Swapping residues in an antibody Fv against a Nitriliruptor DUF952 protein

The target is a DUF952 domain-containing protein from Nitriliruptor. Its site is an acidic patch of helix, strand and loop, interspersed with hydrophobic side chains.

Target sequence: MLVEQPVTPILHIAVATEWEAAGSSYAPPAFTEDGFVHCSAPHQIATVADARFAGREDLVVLTIDSTRLTAPVVWEDLADEGQQFPHVYGPIDRTAVLEARPYRPGPDGRFPRPL

Starting Fv: VH: QVQLTESGPGLVAPSQSLSITCTVSGFPLASYWMHWVRQPPGKGLEWLVVILTIGITSYNSALKSRLSISKDNSKSQVFLKMNSLQTDDTAMYYCARNESFKYWGQGTTLTVSS VL: DIELTQSPATLSVTPGDSVSLSCRASQSVTNNLHWYQQKSHESPRLLIKYRSTLASGIPSRFSGSGSGTDFTLSINSVETEDFGMYFCQQSRKFLYTFGGGTKLEIK

This is the structural model for those sequences.
Amino acid sequence: MLVEQPVTPILHIAVATEWEAAGSSYAPPAFTEDGFVHCSAPHQIATVADARFAGREDLVVLTIDSTRLTAPVVWEDLADEGQQFPHVYGPIDRTAVLEARPYRPGPDGRFPRPL
Amino acid sequence: QVQLTESGPGLVAPSQSLSITCTVSGFPLASYWMHWVRQPPGKGLEWLVVILTIGITSYNSALKSRLSISKDNSKSQVFLKMNSLQTDDTAMYYCARNESFKYWGQGTTLTVSS
Amino acid sequence: DIELTQSPATLSVTPGDSVSLSCRASQSVTNNLHWYQQKSHESPRLLIKYRSTLASGIPSRFSGSGSGTDFTLSINSVETEDFGMYFCQQSRKFLYTFGGGTKLEIK
Repeated sequence: MLVEQPVTPILHIAVATEWEAAGSSYAPPAFTEDGFVHCSAPHQIATVADARFAGREDLVVLTIDSTRLTAPVVWEDLADEGQQFPHVYGPIDRTAVLEARPYRPGPDGRFPRPL
Repeated sequence: QVQLTESGPGLVAPSQSLSITCTVSGFPLASYWMHWVRQPPGKGLEWLVVILTIGITSYNSALKSRLSISKDNSKSQVFLKMNSLQTDDTAMYYCARNESFKYWGQGTTLTVSS
Repeated sequence: DIELTQSPATLSVTPGDSVSLSCRASQSVTNNLHWYQQKSHESPRLLIKYRSTLASGIPSRFSGSGSGTDFTLSINSVETEDFGMYFCQQSRKFLYTFGGGTKLEIK
């Protein structure tokens, strides 16, 4: 039996209806302007959700196996904050998405960590 | 320490081509976005072009036919080339890093005059 | 293209005054709006990034606010070293654009 290395997923917050409408690959509407898909490590995503999606209840969080992506994943600190985020420079193949779960604020109005 | 330094020809004649170099230090060029921005004397700032980490480029559409950007990650250099120079291309030319420009070079002046 | 309109074009103040500089975008830039100071013969200096985040090393008398299309740079108790040009810049989409600038001068 071969020794398998652990896979560290990256996460993406999508609008549920846009994810559901996608075909074999997914890109959010902002992709055409940004040139990449914004993703987060598990420890980053709740802060991102609170900052960018406050009060939204129409979201899913996509758990992505980055080893299945055909597009490059680049960890970048575009804001010069000392923290890098994973950016996927292309659409996300559905076969790379391990899970899509509804993602909404908890009772305190803050998004929980999904992992 | 992060440093950006522009260098160029200073004075060129109309219709000629420009080649300007941005030399960087204190960070790996391969991991950052790099931009060119110009400023005519006494006027505001005009964004020209970006080269992304993986080499994808985006150009100011008004100037796209005359501009090209490239980089050499091993030499830590970003290059701007501009063809068909006119007198209104006279400006200070800056390179800058990422998308909120914390780091700028000191700039290099281009004068286009016969 | 996203146009940024800065007002006023010139603002004359006495040291110690508090001032506000306006930047209006022709369409929403979300929070992707940054502010720069430029003194004569110098490169621009980043003051505020992403609407309201103070850049490293910038005095706390500078602050940013607004969202979407209307943004404000505030300077609480202007000091003599604050005079110069102020520019806003959007990074919401390429091509990136700058405002025309506001000149802050000592009365």

Binder residues are marked HC (heavy chain) or LC (light chain); unmarked residues are the target's. Numbering runs sequentially along each chain. Nothing here is measured in a lab: every structure and outcome comes from a prediction model. Each step is compared with the parent, the best design so far.

Step 1. Per the model, swapping HC Trp33 to Phe, HC Thr53 to Glu, LC Arg92 to Val and LC Lys93 to His probably lowers affinity sharply. The variant has no reliable pose, so the parent's contacts are our only guide. HC Trp33 rests on Phe36 and Leu78 and hydrogen-bonds to Glu76 and Tyr89, bonds that Phe cannot make. HC Glu53 would put a like charge where Thr bonds to Glu76, and LC Val92 cannot keep the salt bridges to Glu33 and Asp34. Any of these may contribute.

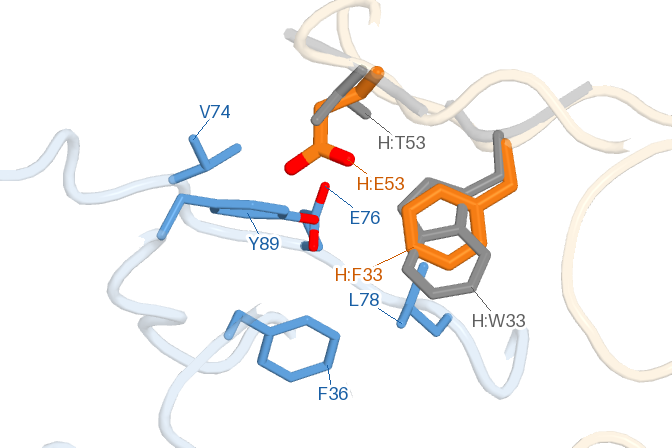
HC Trp33 to Phe and HC Thr53 to Glu, laid onto the parent's pose near Phe36, Glu76, Leu78 and Tyr89, with old side chains gray, new ones orange and target residues blue. In every panel, a dashed line is a polar contact in that particular model; the text goes by what most predictions agree on, which may be fewer bonds.

Step 2. With HC Ala30 to Ser, LC Lys93 to Leu and LC Phe94 to Lys in place, predicted binding stays level. LC Leu93 lies against Glu33 just as Lys did, suggesting that this contact needs no charge. HC Ser30 grazes Val74 and LC Lys94 grazes Glu33 and Asp34, while LC Arg92 loses its bridge to Asp34. The parent is kept.

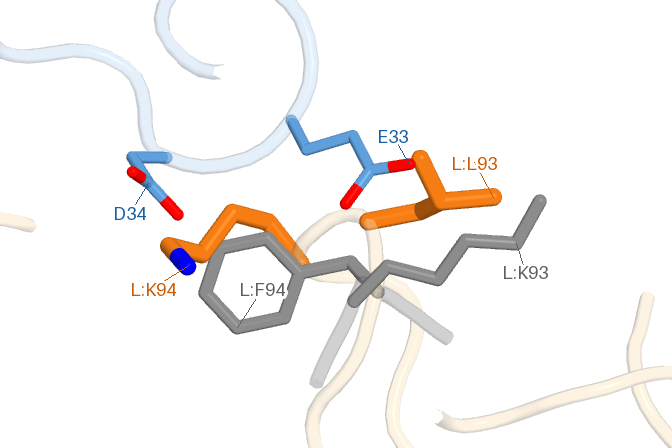
LC Lys93 to Leu and LC Phe94 to Lys beside Glu33 and Asp34.

Step 3. It seems that HC Glu99 to His, placed in the parent, is unfavorable to predicted binding. Both side chains pack against Leu78, but HC Trp33 loses its hydrogen bond to Glu76. That indirect loss may outweigh any benefit of removing an acid near an acidic site, and the swap is dropped.

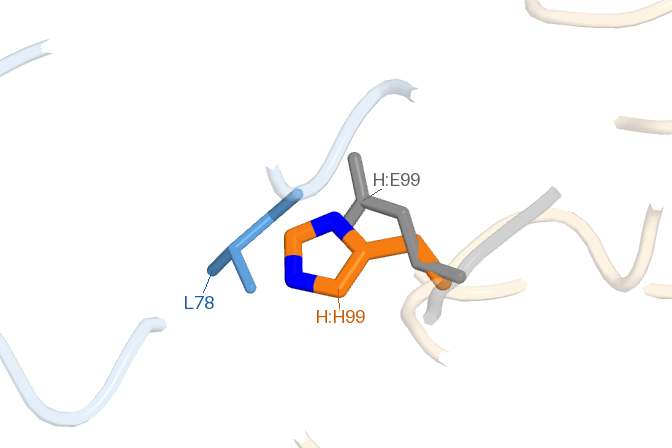
HC Glu99 to His beside Leu78.

Step 4. For HC Tyr32 to Phe, HC Thr53 to Ile, LC Tyr50 to Gly and LC Thr53 to Lys, the affinity forecast is a steep decline from the parent. No dependable pose emerges. HC Ile53 lacks the hydroxyl that bonds to Glu76, and LC Gly50 removes the ring lying on Ala79. These are the likelier causes, since the other two positions had little or no target contact.

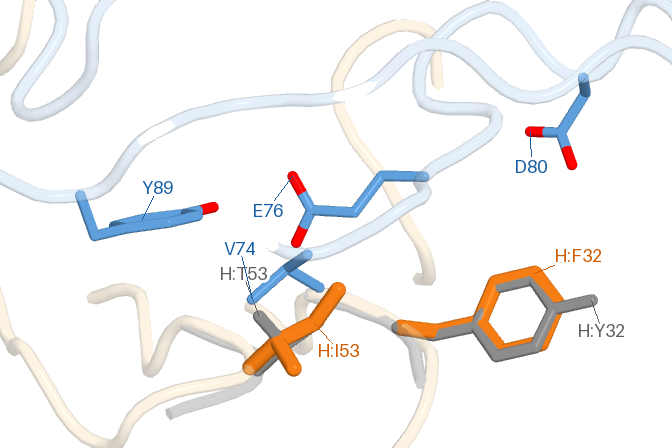
HC Thr53 to Ile and HC Tyr32 to Phe, laid onto the parent's pose near Val74, Glu76 and Asp80.

Step 5. The predicted effect of HC Ala30 to Ser, HC Ser100 to Arg and LC Lys93 to Leu is that binding gets much stronger. HC Ser100 only brushed Ala79 and Asp80, whereas the long, positive Arg hydrogen-bonds to the Leu78 backbone. HC Ser31 gains backbone bonds with Trp75 and Asp77 and packs on Glu76, although LC Lys49 and LC Tyr50 release the Ala79–Asp80 loop. The other two swaps appeared in step 2 without a net gain, which points toward the Arg but does not isolate it. All three enter the new parent.

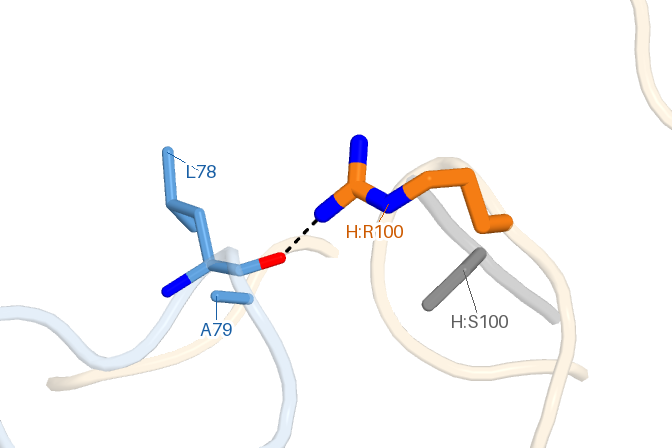
HC Ser100 to Arg beside Leu78 and Ala79.

Step 6. The variant with HC Asn98 to Gly, HC Arg100 to Ser, HC Lys102 to Leu and LC Leu93 to Lys is expected to bind far more weakly than the parent. HC Asn98 bonded to Asp80 and the Asp77 backbone, while Gly merely skims Leu78. The bond from HC Arg100 goes too, along with the contacts HC Ser31 had gained. New backbone bonds from HC Glu99 and LC Lys49 apparently cannot compensate.

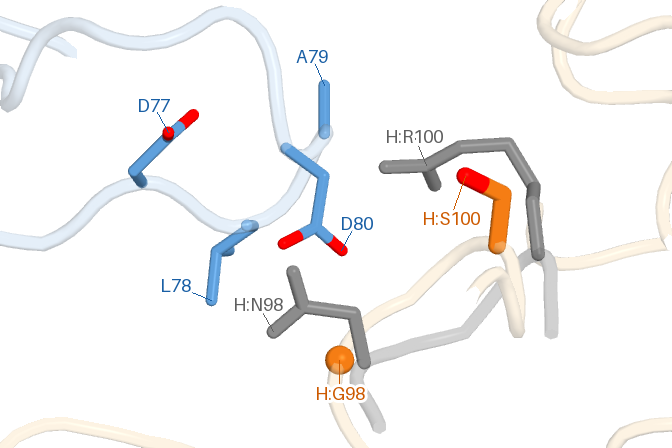
HC Asn98 to Gly and HC Arg100 to Ser along Asp77, Leu78, Ala79 and Asp80.

Step 7. Per the model, LC Arg92 to Asp probably does not alter affinity. A salt bridge with Glu33 becomes a close pairing of like charges, yet LC Thr30 picks up a hydrogen bond to Glu33 and several HC contacts reshuffle. The bridge therefore looks dispensable, perhaps because a neighbor can step in. The parent retains Arg.

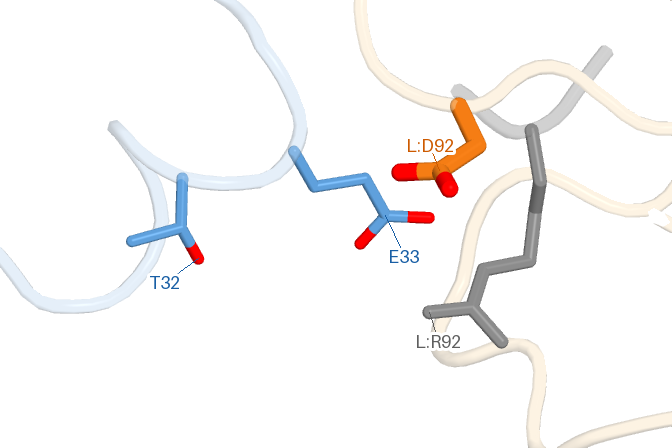
LC Arg92 to Asp beside Thr32 and Glu33.

Step 8. With HC Tyr32 to Asn, HC Trp33 to Val and HC Asn98 to Val in place, predicted binding falls a long way. The model cannot settle on a pose. In the parent, HC Tyr32 and HC Asn98 both hydrogen-bond to Asp77, and HC Trp33 covers Phe36 and Leu78. Val is too small to replace an indole and has no amide to replace Asn, so several anchors are probably lost together.

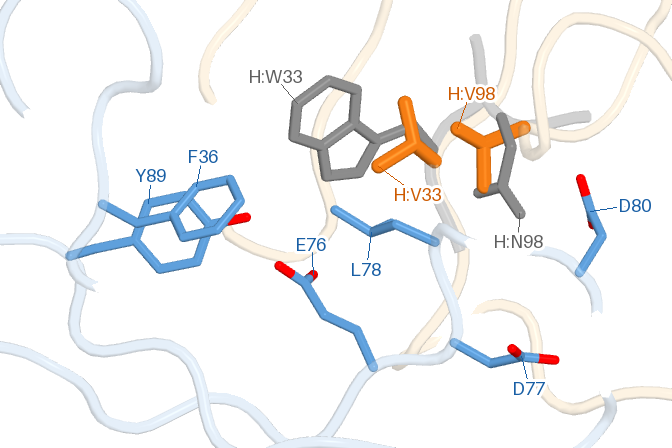
HC Asn98 to Val and HC Trp33 to Val, laid onto the parent's pose near Phe36, Asp77, Leu78 and Asp80.

Step 9. On its own, HC Asn98 to Gly seems highly unfavorable to binding in the model. This single swap leaves no trustworthy pose. Asn packs on Leu78 and Asp80 while bonding to Asp80 and the Asp77 backbone. Gly offers no side chain and may also loosen the binder's loop, which could account for much of step 6.

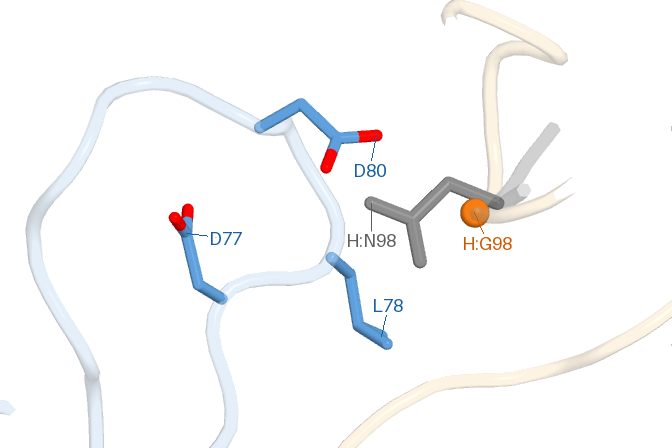
HC Asn98 to Gly beside Asp77, Leu78 and Asp80.

Step 10. For HC Asn98 to Tyr, HC Arg100 to Asn and LC Leu93 to Phe, the affinity forecast is far below the parent. The pose is again uncertain. Tyr is probably too large to reproduce the bonds of HC Asn98, and HC Asn100 has neither the reach nor the charge of Arg. What LC Phe93 does near Glu33 cannot be separated out.

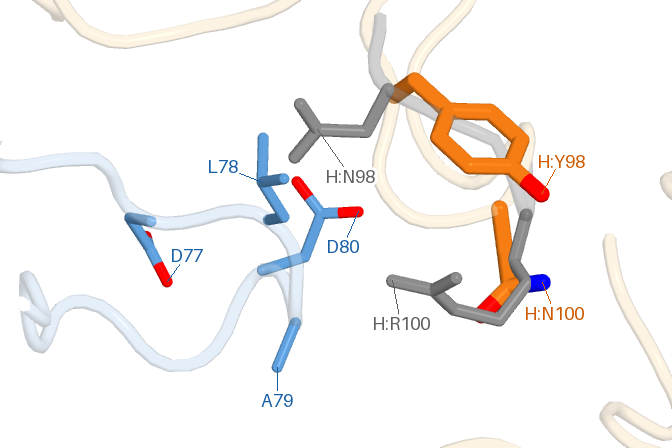
HC Asn98 to Tyr and HC Arg100 to Asn, laid onto the parent's pose along Asp77 to Asp80.

Step 11. The likely effect of HC Arg97 to Tyr, HC Lys102 to Arg, LC Lys49 to Leu and LC Phe94 to Tyr is that predicted binding gets much weaker. With no firm pose to inspect, the main suspect is HC Tyr97, which cannot preserve the salt bridge to Asp80. LC Tyr94 also adds a hydroxyl where Phe lay against Asp34 and Gly35.

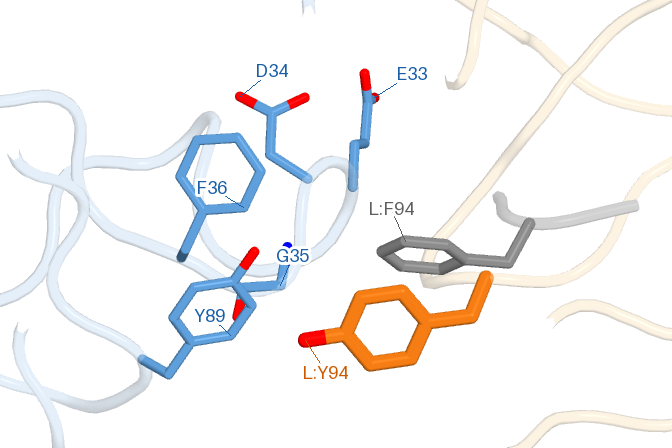
LC Phe94 to Tyr near Glu33, Asp34, Gly35 and Phe36.

Step 12. The variant with HC Asn98 to Gly, HC Lys102 to Leu and LC Leu95 to Pro is predicted to bind far less well than the parent. It yields no convincing pose. HC Lys102 only grazed Asp80, and LC Leu95 had no lasting contact. Losing HC Asn98 was enough in step 9, so we learn little about the other two.

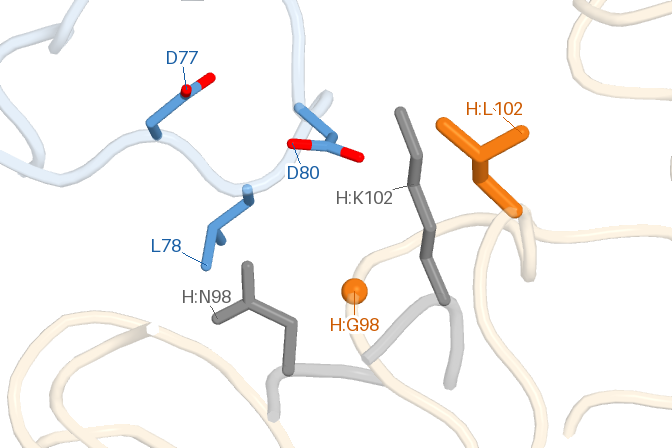
HC Asn98 to Gly and HC Lys102 to Leu near Asp77, Leu78 and Asp80.

Step 13. Per the model, LC Ser91 to His probably boosts affinity. Neither residue steadily touches the target, so direct contact does not explain the gain. The larger ring may reposition its neighbors: LC Thr30 now packs on Glu33, LC Leu93 on Thr32 and HC Trp33 on Tyr89, while HC Ser31 and HC Ile54 give up some contacts. This becomes the parent.

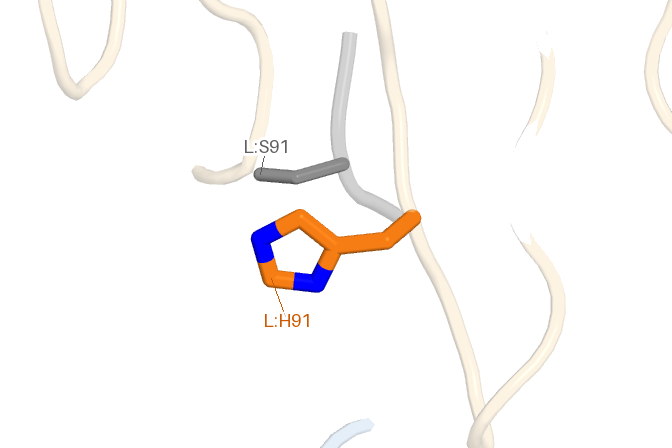
LC Ser91 to His, with no target residue close enough to draw.

Step 14. With HC Leu52 to Ala, HC Thr53 to Val and LC Leu93 to Phe in place, predicted binding drops steeply. The pose shifts, and HC Ala52 loses a faint contact with Tyr89. HC Val53 still packs on Val74 but has no hydroxyl for Glu76, while LC Phe93 gives up Thr32 and the backbone bond with Glu33. HC Ser31 and HC Tyr32 also lose their bonds to Asp77, so the damage appears widespread.

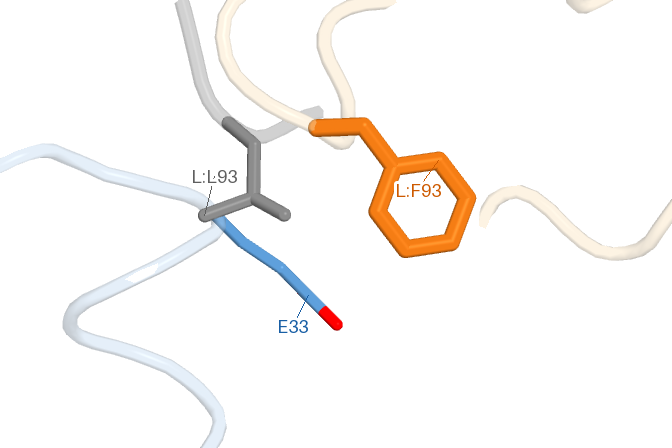
LC Leu93 to Phe beside Glu33, with the parent laid onto the new pose.

Step 15. It seems that LC Leu33 to Phe, LC Lys49 to Pro, LC Phe94 to Lys and LC Tyr96 to Trp together favor predicted binding. Only LC Lys94 contacts the target steadily, trading packing on Gly35 for hydrogen bonds to the Glu33 and Asp34 backbone. An amine suits this acidic stretch, but the same swap came with no net gain in step 2, so context or the other three may matter. HC Ser31 also regains its bond to Trp75. All four carry forward.

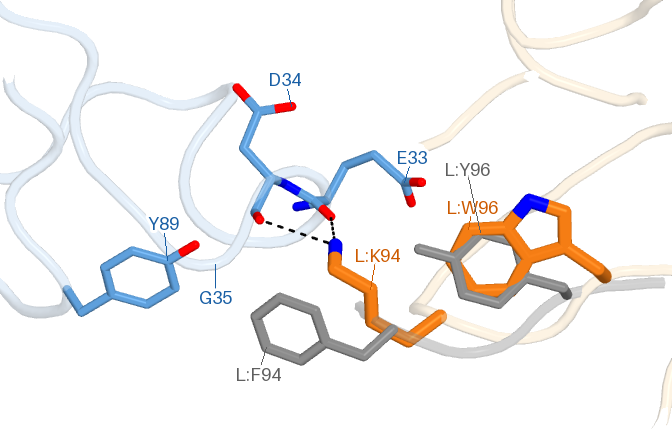
LC Phe94 to Lys and LC Tyr96 to Trp near Glu33, Asp34, Gly35 and Tyr89.

Step 16. For HC Pro28 to Ile, HC Ser31 to Pro, HC Ile54 to Phe and LC Leu93 to Ile, the affinity forecast is a large decline. No stable pose is found. HC Ser31 bonded to Trp75, Asp77 and Gln84, and Pro has neither its hydroxyl nor its backbone NH. HC Phe54 may also crowd Val74 and Tyr89, where Ile fitted.

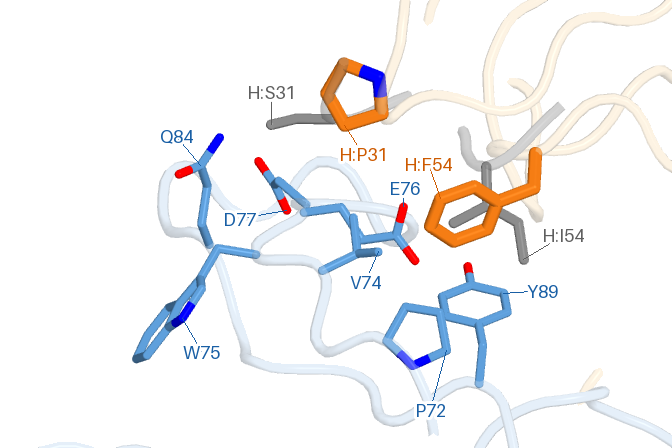
HC Ser31 to Pro and HC Ile54 to Phe near Val74, Trp75, Asp77, Gln84 and Tyr89.

The best design overall comes from step 15 and includes the swaps of steps 5 and 13. Its interface is modelled with confidence, and it is predicted to bind far better than the start.

Final Fv: VH: QVQLTESGPGLVAPSQSLSITCTVSGFPLSSYWMHWVRQPPGKGLEWLVVILTIGITSYNSALKSRLSISKDNSKSQVFLKMNSLQTDDTAMYYCARNERFKYWGQGTTLTVSS VL: DIELTQSPATLSVTPGDSVSLSCRASQSVTNNFHWYQQKSHESPRLLIPYRSTLASGIPSRFSGSGSGTDFTLSINSVETEDFGMYFCQQHRLKLWTFGGGTKLEIK

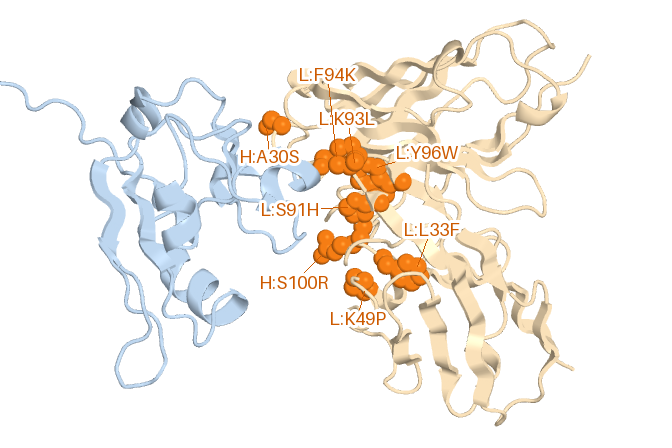
The final complex, with the target pale blue, the binder pale orange and side chains that differ from the start as orange spheres.

Against this target, the predictions favor a heavy chain that hydrogen-bonds along the stretch from Trp75 to Asp80. The clearest preference is for the compact amide of HC Asn98, with HC Arg97 and HC Arg100 supplying positive charges that bridge to Asp80. Hydroxyl-bearing residues suit the rest of this stretch: HC Ser31 for Trp75 and Gln84, HC Tyr32 for Asp77 and HC Thr53 for Glu76. The hydrophobic surface takes a large aromatic, HC Trp33, over Phe36 and Leu78, and an aliphatic HC Ile54 against Val74 and Tyr89. On the light chain, the model favors LC Leu93 against Thr32, LC Lys94 at the backbone of Glu33 and Asp34, and LC His91 behind the interface, while the charge at LC position 92 matters little.

The predictions argue most directly against Gly at HC position 98 and His at HC position 99. They also discourage shrinking HC Trp33, removing the hydroxyl of HC Ser31 or HC Thr53, and giving up either arginine at Asp80, though those warnings rest on swaps made in combination.